A glutamate juts from an otherwise greasy helical face of the target, an endonuclease III domain-containing protein from Flavobacterium. We start from a helical minibinder of 91 residues. Structures and outcomes here are all computed, with each sequence change judged from a predicted model of the interface and never measured.

Target: MTDLHILRVVPRIGIINPTKDGLKAEKQLMAILPKEIWNEIGMAISFLGREICRPKPKCSECPINSVCKYSKKSI

Starting binder: HYHSYYYFSYRRRKKILKKVIEDLENEDNKEIKEIVKIAKKVISSKKFKKSKKIHYSFLLFLLVIIYVNGKKLSEEELKKLKKVLEELEEQ

Folding the sequences together gives this model.
């Protein structure tokens, strides 16, 4: 449910436009998505957060860099 | 070794991707329809099956961005997402 990587990654990318609150963004994301993919998308976001979108993000290695709205991108 | 992981996860993850794609096919939007065509080609390709990169994770994430934002995405934003999908297909 509450995963530190999800709380960091989801607000950074701007998936849920109206909020930067990680907990609210996670709830809104899951409410829209079919329950079947909740585990799969959670694992995908967590992987991105561990490997690329770390506290100091490796944005040059991120495949979605071109659509990411994070204002403090780094290498 | 991890051969079983790649084979089993690939089939299940492809099924999940197809469900999201099917939901997106219902959108009456030219750019989304083009994105759906590319996504279908990607998930059927040998490159997707053999990729050492986590194509599933990124592809799922891209489709979820479109799914969640729906018609709120501008034409320019949709074209950027389409370009990312095209790059995944080429790799």

That glutamate is the target's E40, and nonpolar residues run past it from I32 and L33 through I37, I41, A44 and I45 to L48. The binder lays helix 4 along this strip, with helix 1 by I37 and E40 and helix 5 by V67 and K69. Each step modifies the baseline, meaning the best design so far, and every replacement is in the binder.

We begin with E77W in helix 5, where the glutamate forms a salt bridge with the target's K69. Interaction is predicted to be disfavoured, so the baseline stays. The variant has no reliable docked position to inspect, but losing the charge pair or accommodating a bulky indole could account for it.

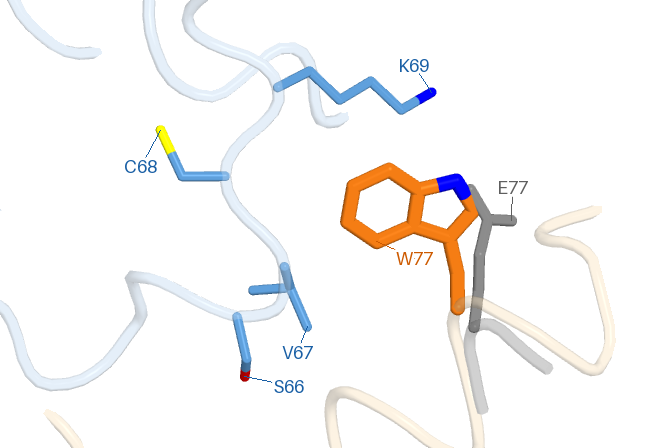
E77W near target S66, V67, C68 and K69, with the old side chain gray, the new one orange and target residues blue. Each close-up shows one of several predicted models, with close polar atoms joined by dashes; the text goes by what most predictions agree on, which may be fewer bonds.

K80E reverses the charge of a lysine that only grazes the target's S66 and V67. Neither design is predicted to be the better binder, and we keep the lysine. The glutamate rests against S66, with small contact shifts elsewhere. Charge probably matters little at this edge position.

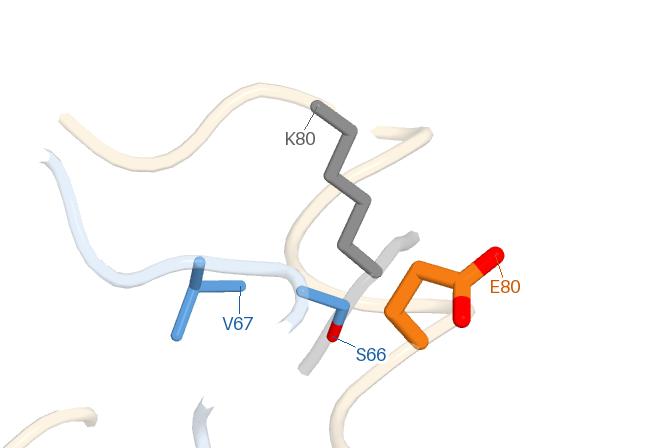
K80E beside target S66 and V67.

R12D+K80H changes the same lysine and a helix 1 arginine that brushes the target's E40. Relative to the baseline, the pair weakens the predicted association and is dropped. No dependable pose emerges. An aspartate near E40 could be repelled, though the histidine may share the blame.

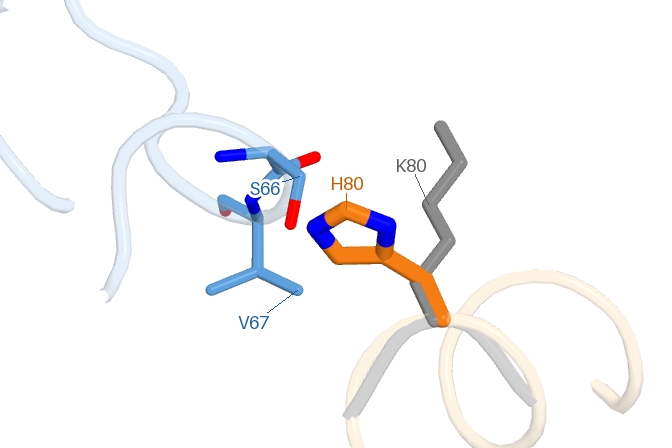
K80H, laid onto the earlier design's pose, with target S66 and V67.

I16T alters a helix 1 isoleucine lying against the target's I37 and E40. The outcome is a predicted gain in binding, and this becomes the baseline. Threonine keeps both contacts, while binder K19 now reaches target I37 and binder S57 reaches target L48. A smaller, partly polar side chain plausibly suits a spot shared between a hydrocarbon and a carboxylate.

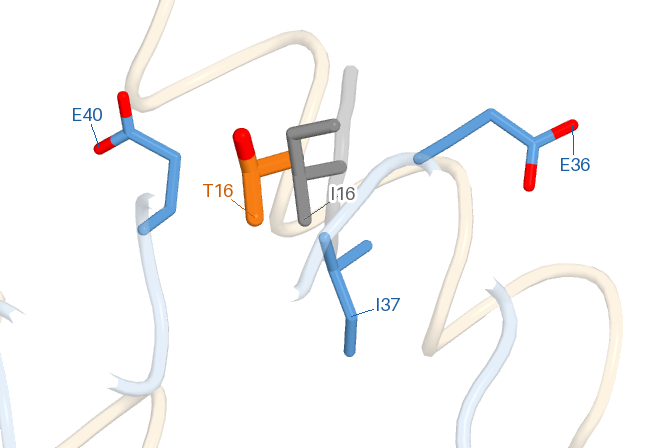
I16T with target E36, I37 and E40.

L81K puts a charge where helix 5 leans a leucine on the target's V67. Predicted binding falls sharply, and the leucine stays. The model cannot place this variant with confidence. I suspect lysine spoils a nonpolar contact, and it may also disturb the binder's own packing.

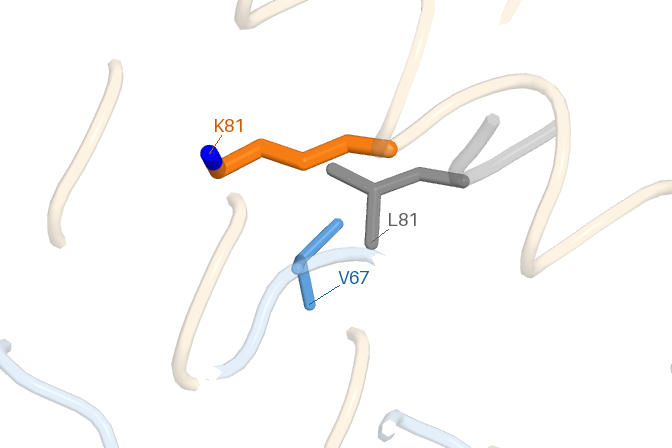
L81K facing target V67.

V64H replaces a helix 4 valine nestled against the target's L33 and I41. The variant is predicted to perform far worse than the baseline and is discarded. Again there is no trustworthy pose, but a larger, polar imidazole seems a poor match for a spot between two aliphatic side chains.

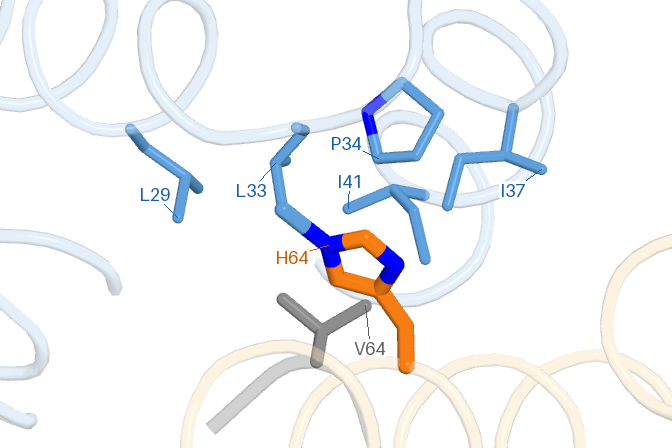
V64H among target L29, L33, P34, I37 and I41.

K53E+F58T changes two helix 4 residues: the lysine lies on the target's F47, and the phenylalanine covers L48, I52 and P63. Interaction is predicted to be favoured, and both replacements go forward. E53 still lies on F47, while T58 keeps only P63. Binder F61 picks up target I41, as binder S57 and V84 release target L48 and P63. Removing the ring may let the helix settle differently, but we cannot divide the credit between the two changes.

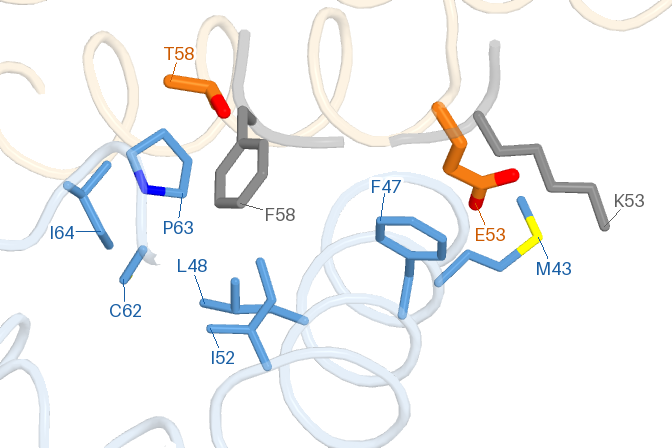
K53E+F58T with target M43, F47, L48, I52, C62, P63 and I64.

T58W swaps that threonine, which touches just the target's P63, for the largest side chain. Of the two designs, the baseline is the better predicted binder, so threonine remains. Tryptophan spreads across target L48, I52, C62, P63 and I64, and the contacts of binder S57 and V84 return, but binder F61 loses target I41. Bulk here may prop the helix away from its preferred seat, whatever it gains locally.

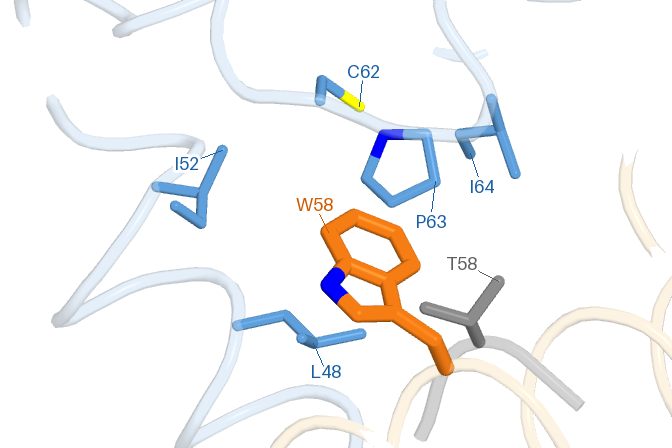
T58W against target L48, I52, C62, P63 and I64.

R12H+Y67I replaces the arginine, by now salt-bridged to the target's E40, and a tyrosine spanning the target's I32, L33 and P34. Together they weaken the modelled association, and neither is kept. Histidine contacts E40 with a hydrogen bond in place of the salt bridge, and isoleucine reaches only L33. Binder K19 and F61 also lose target P34 and I41, although binder V68 gains target L33. Either the lost charge or the lost ring could be responsible.

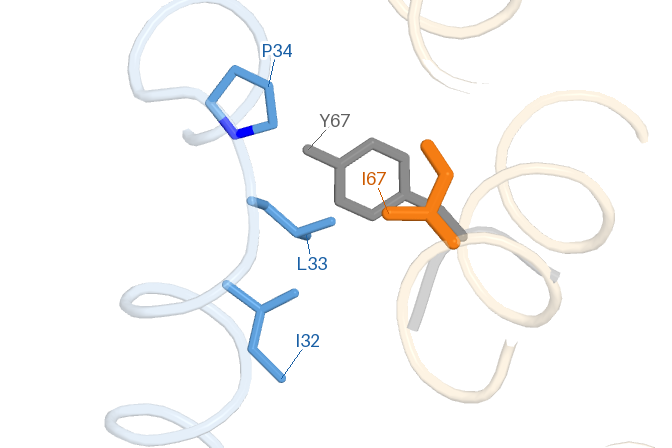
Y67I beside target I32, L33 and P34.

Y67R changes the tyrosine alone, again at the target's I32, L33 and P34. The result is a predicted loss of binding, leaving the baseline as it is. Arginine holds only P34, and binder F61 again comes off target I41. A flexible, charged chain probably covers this nonpolar patch less well than a ring does.

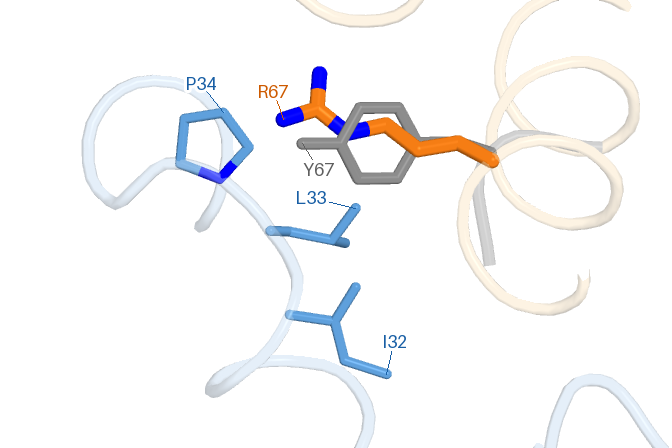
Y67R beside target I32, L33 and P34.

Y67F removes only the hydroxyl from the ring covering those three target residues. Predicted binding decreases, so tyrosine is retained. Phenylalanine makes all the same contacts, which leaves the loss unexplained. The hydroxyl appears to contribute something, although no hydrogen bond from it to the target is seen.

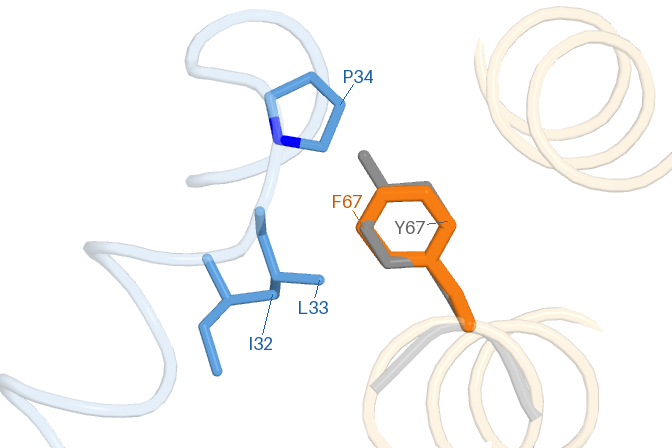
Y67F beside target I32, L33 and P34.

L60Q makes a polar residue of a helix 4 leucine set against the target's E40 and I41. The variant fares far worse than the baseline in the prediction and is set aside. Glutamine keeps I41 but loses E40, and binder R12 stops packing against E40 too. The leucine likely covers I41 and the hydrocarbon stem of E40 together, a job for which an amide is poorly suited.

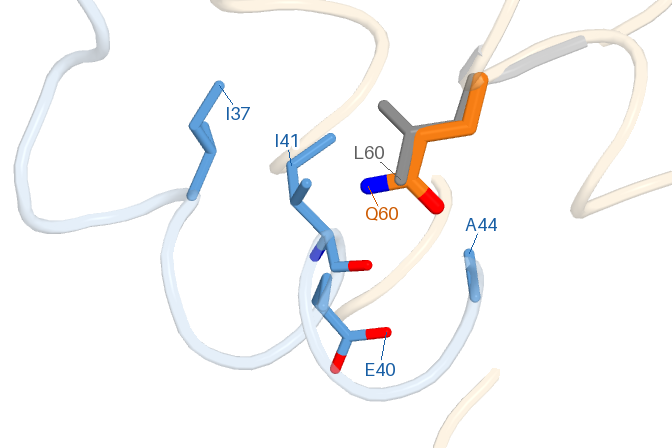
L60Q with target I37, E40, I41 and A44.

F61I replaces the central phenylalanine of helix 4, which touches the target's I13, I15, I41, I45 and L48. Interaction is predicted to be strongly favoured, and we have a new baseline. Isoleucine gives up I13, I15 and I41, keeps I45 and L48, and adds A44. My reading is that a compact, branched side chain fits the target helix more snugly than the ring, despite touching less.

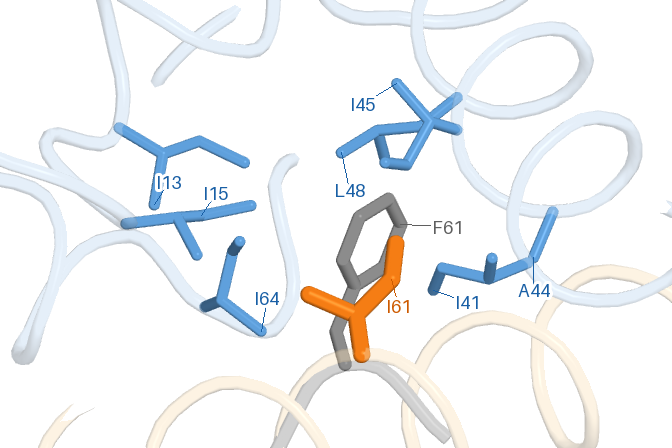
F61I among target I13, I15, I41, A44, I45, L48 and I64.

I61M exchanges that isoleucine, seated on the target's A44, I45 and L48, for an unbranched chain. The baseline is expected to be the better binder of the two, and isoleucine stays. Methionine holds only I45, and binder I54 loses target I52. Both residues are nonpolar and similar in size, so shape is the likely difference.

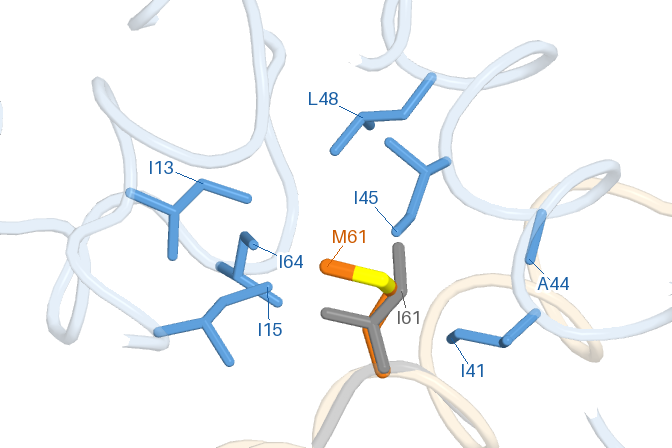
I61M among target I13, I15, I41, A44, I45, L48 and I64.

K19R+D23S alters a helix 1 lysine lying over the target's P34 and I37 and an aspartate that skims P34. The pair leaves the predicted association about the same and is not adopted. Arginine keeps both contacts and adds a salt bridge to target E36, while serine makes no lasting contact. An exposed ion pair may be worth little, or the two changes may cancel.

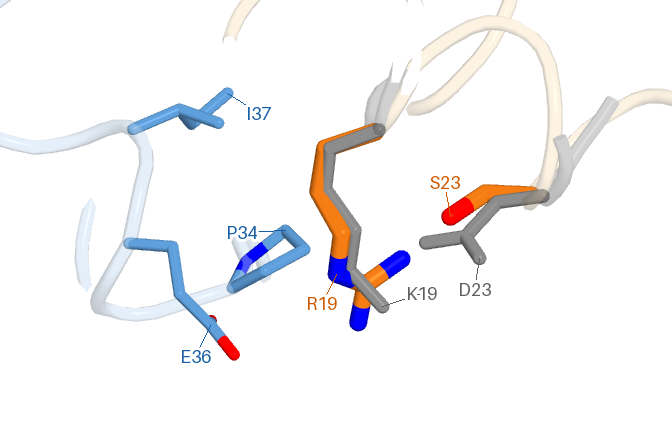
K19R with target P34, E36 and I37.

K19M+S57M replaces the same lysine, on the target's P34 and I37, and a serine facing the target's A44. The outcome is a modelled loss of binding, so neither goes forward. M19 moves over to E36, and M57 touches A44, F47 and L48. Binder E77 regains its salt bridge to target K69, but binder I54 loses target I52 and binder I61 loses target L48. M57 may crowd its neighbours, though the change at 19 could equally matter.

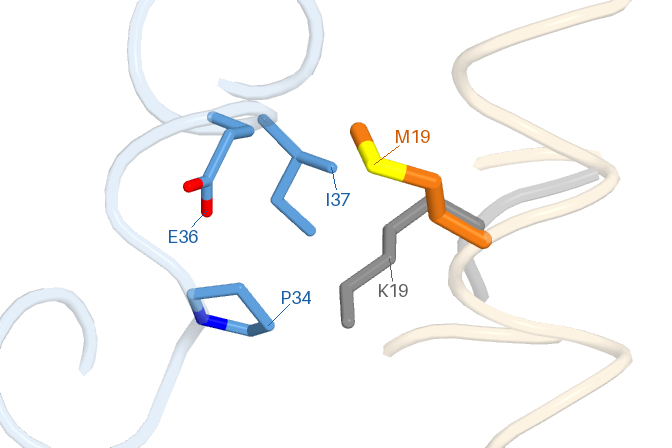
K19M with target P34, E36 and I37.

R12K+V20A shortens both the arginine paired with the target's E40 and a valine resting on the target's I37. Predicted binding goes down, and the baseline holds. Lysine still touches E40 but forms no salt bridge, alanine has no consistent contact, and binder I54 loses target I52. Each replacement gives something up, so I would not pin the result on either.

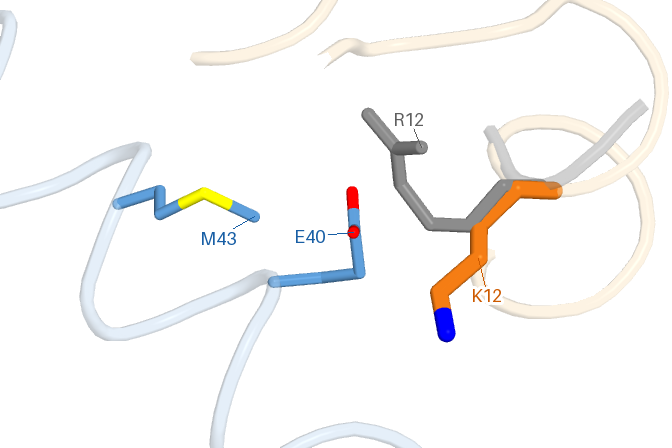
K12 in place of R12, with target E40 and M43.

V84Y enlarges a helix 5 valine at the fringe of the target's P63, S66 and V67. The variant is predicted to do worse than the baseline and is not kept. Tyrosine finds no stable partner on the target. Its bulk may be awkward for the binder's own packing, but the contacts do not settle this.

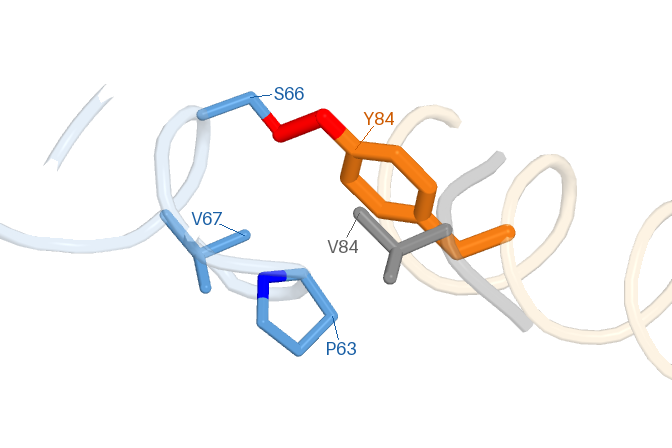
V84Y near target P63, S66 and V67.

V20F puts a ring in place of the valine on the target's I37. Interaction is predicted to be disfavoured, so valine stays. Phenylalanine touches target L33 as well as I37, but binder K19 loses its hold on I37. The ring probably gains its reach at its neighbour's expense.

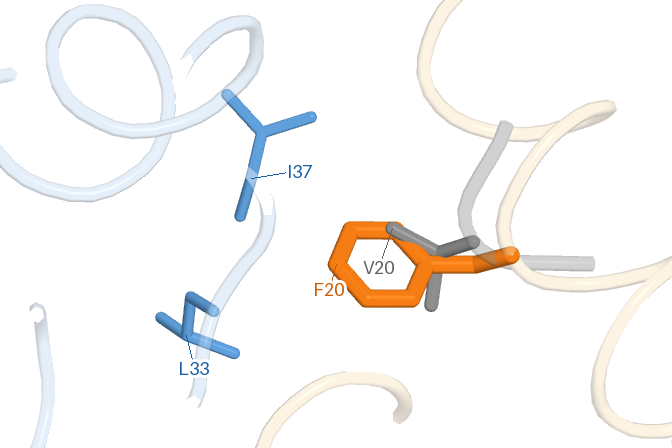
V20F with target L33 and I37.

The best design overall is therefore I16T+K53E+F58T+F61I. It has a confidently modelled interface and is predicted to bind far better than the starting sequence.

Final binder: HYHSYYYFSYRRRKKTLKKVIEDLENEDNKEIKEIVKIAKKVISSKKFKKSKEIHYSTLLILLVIIYVNGKKLSEEELKKLKKVLEELEEQ

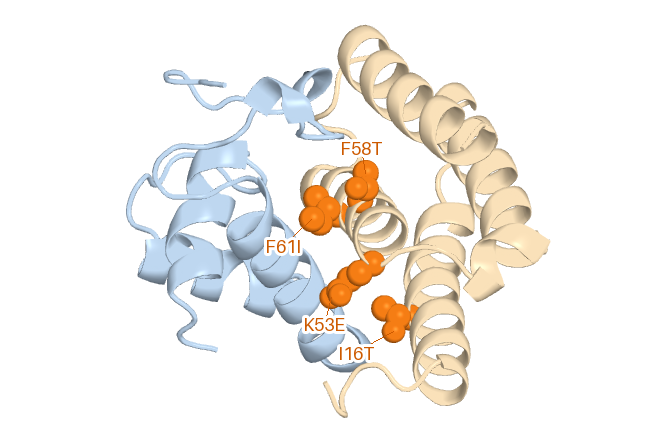
The final complex, with the target pale blue, the binder pale orange and the side chains that differ from the start as orange spheres.

For this target, the predictions favour a helix with compact aliphatic side chains along the nonpolar strip. Binder L60 covers target E40 and I41, binder I61 sits on target A44, I45 and L48, and binder V64 meets target L33 and I41. Isoleucine at 61 is preferred to both phenylalanine and methionine. Binder L81, on target V67, appears to need its nonpolar character too, and at 67 tyrosine is favoured over phenylalanine or arginine for covering target I32, L33 and P34.

Around the target's E40, the favoured arrangement combines threonine at binder position 16, a salt bridge from binder R12 and a hydrogen bond from binder Y56. The arginine was only ever replaced alongside another residue and Y56 never was, so their separate contributions are uncertain. Near target F47 and P63, binder E53 and T58 are favoured as a pair.

The predictions argue against polar or charged replacements at binder positions 60, 64 and 81, and against the large aromatics tried at 20, 58, 77 and 84. Charge changes or added ion pairs at the rim, as at 80 and 19, bring no clear predicted benefit. The target seems to reward side chains that fit closely over those that simply touch more of it.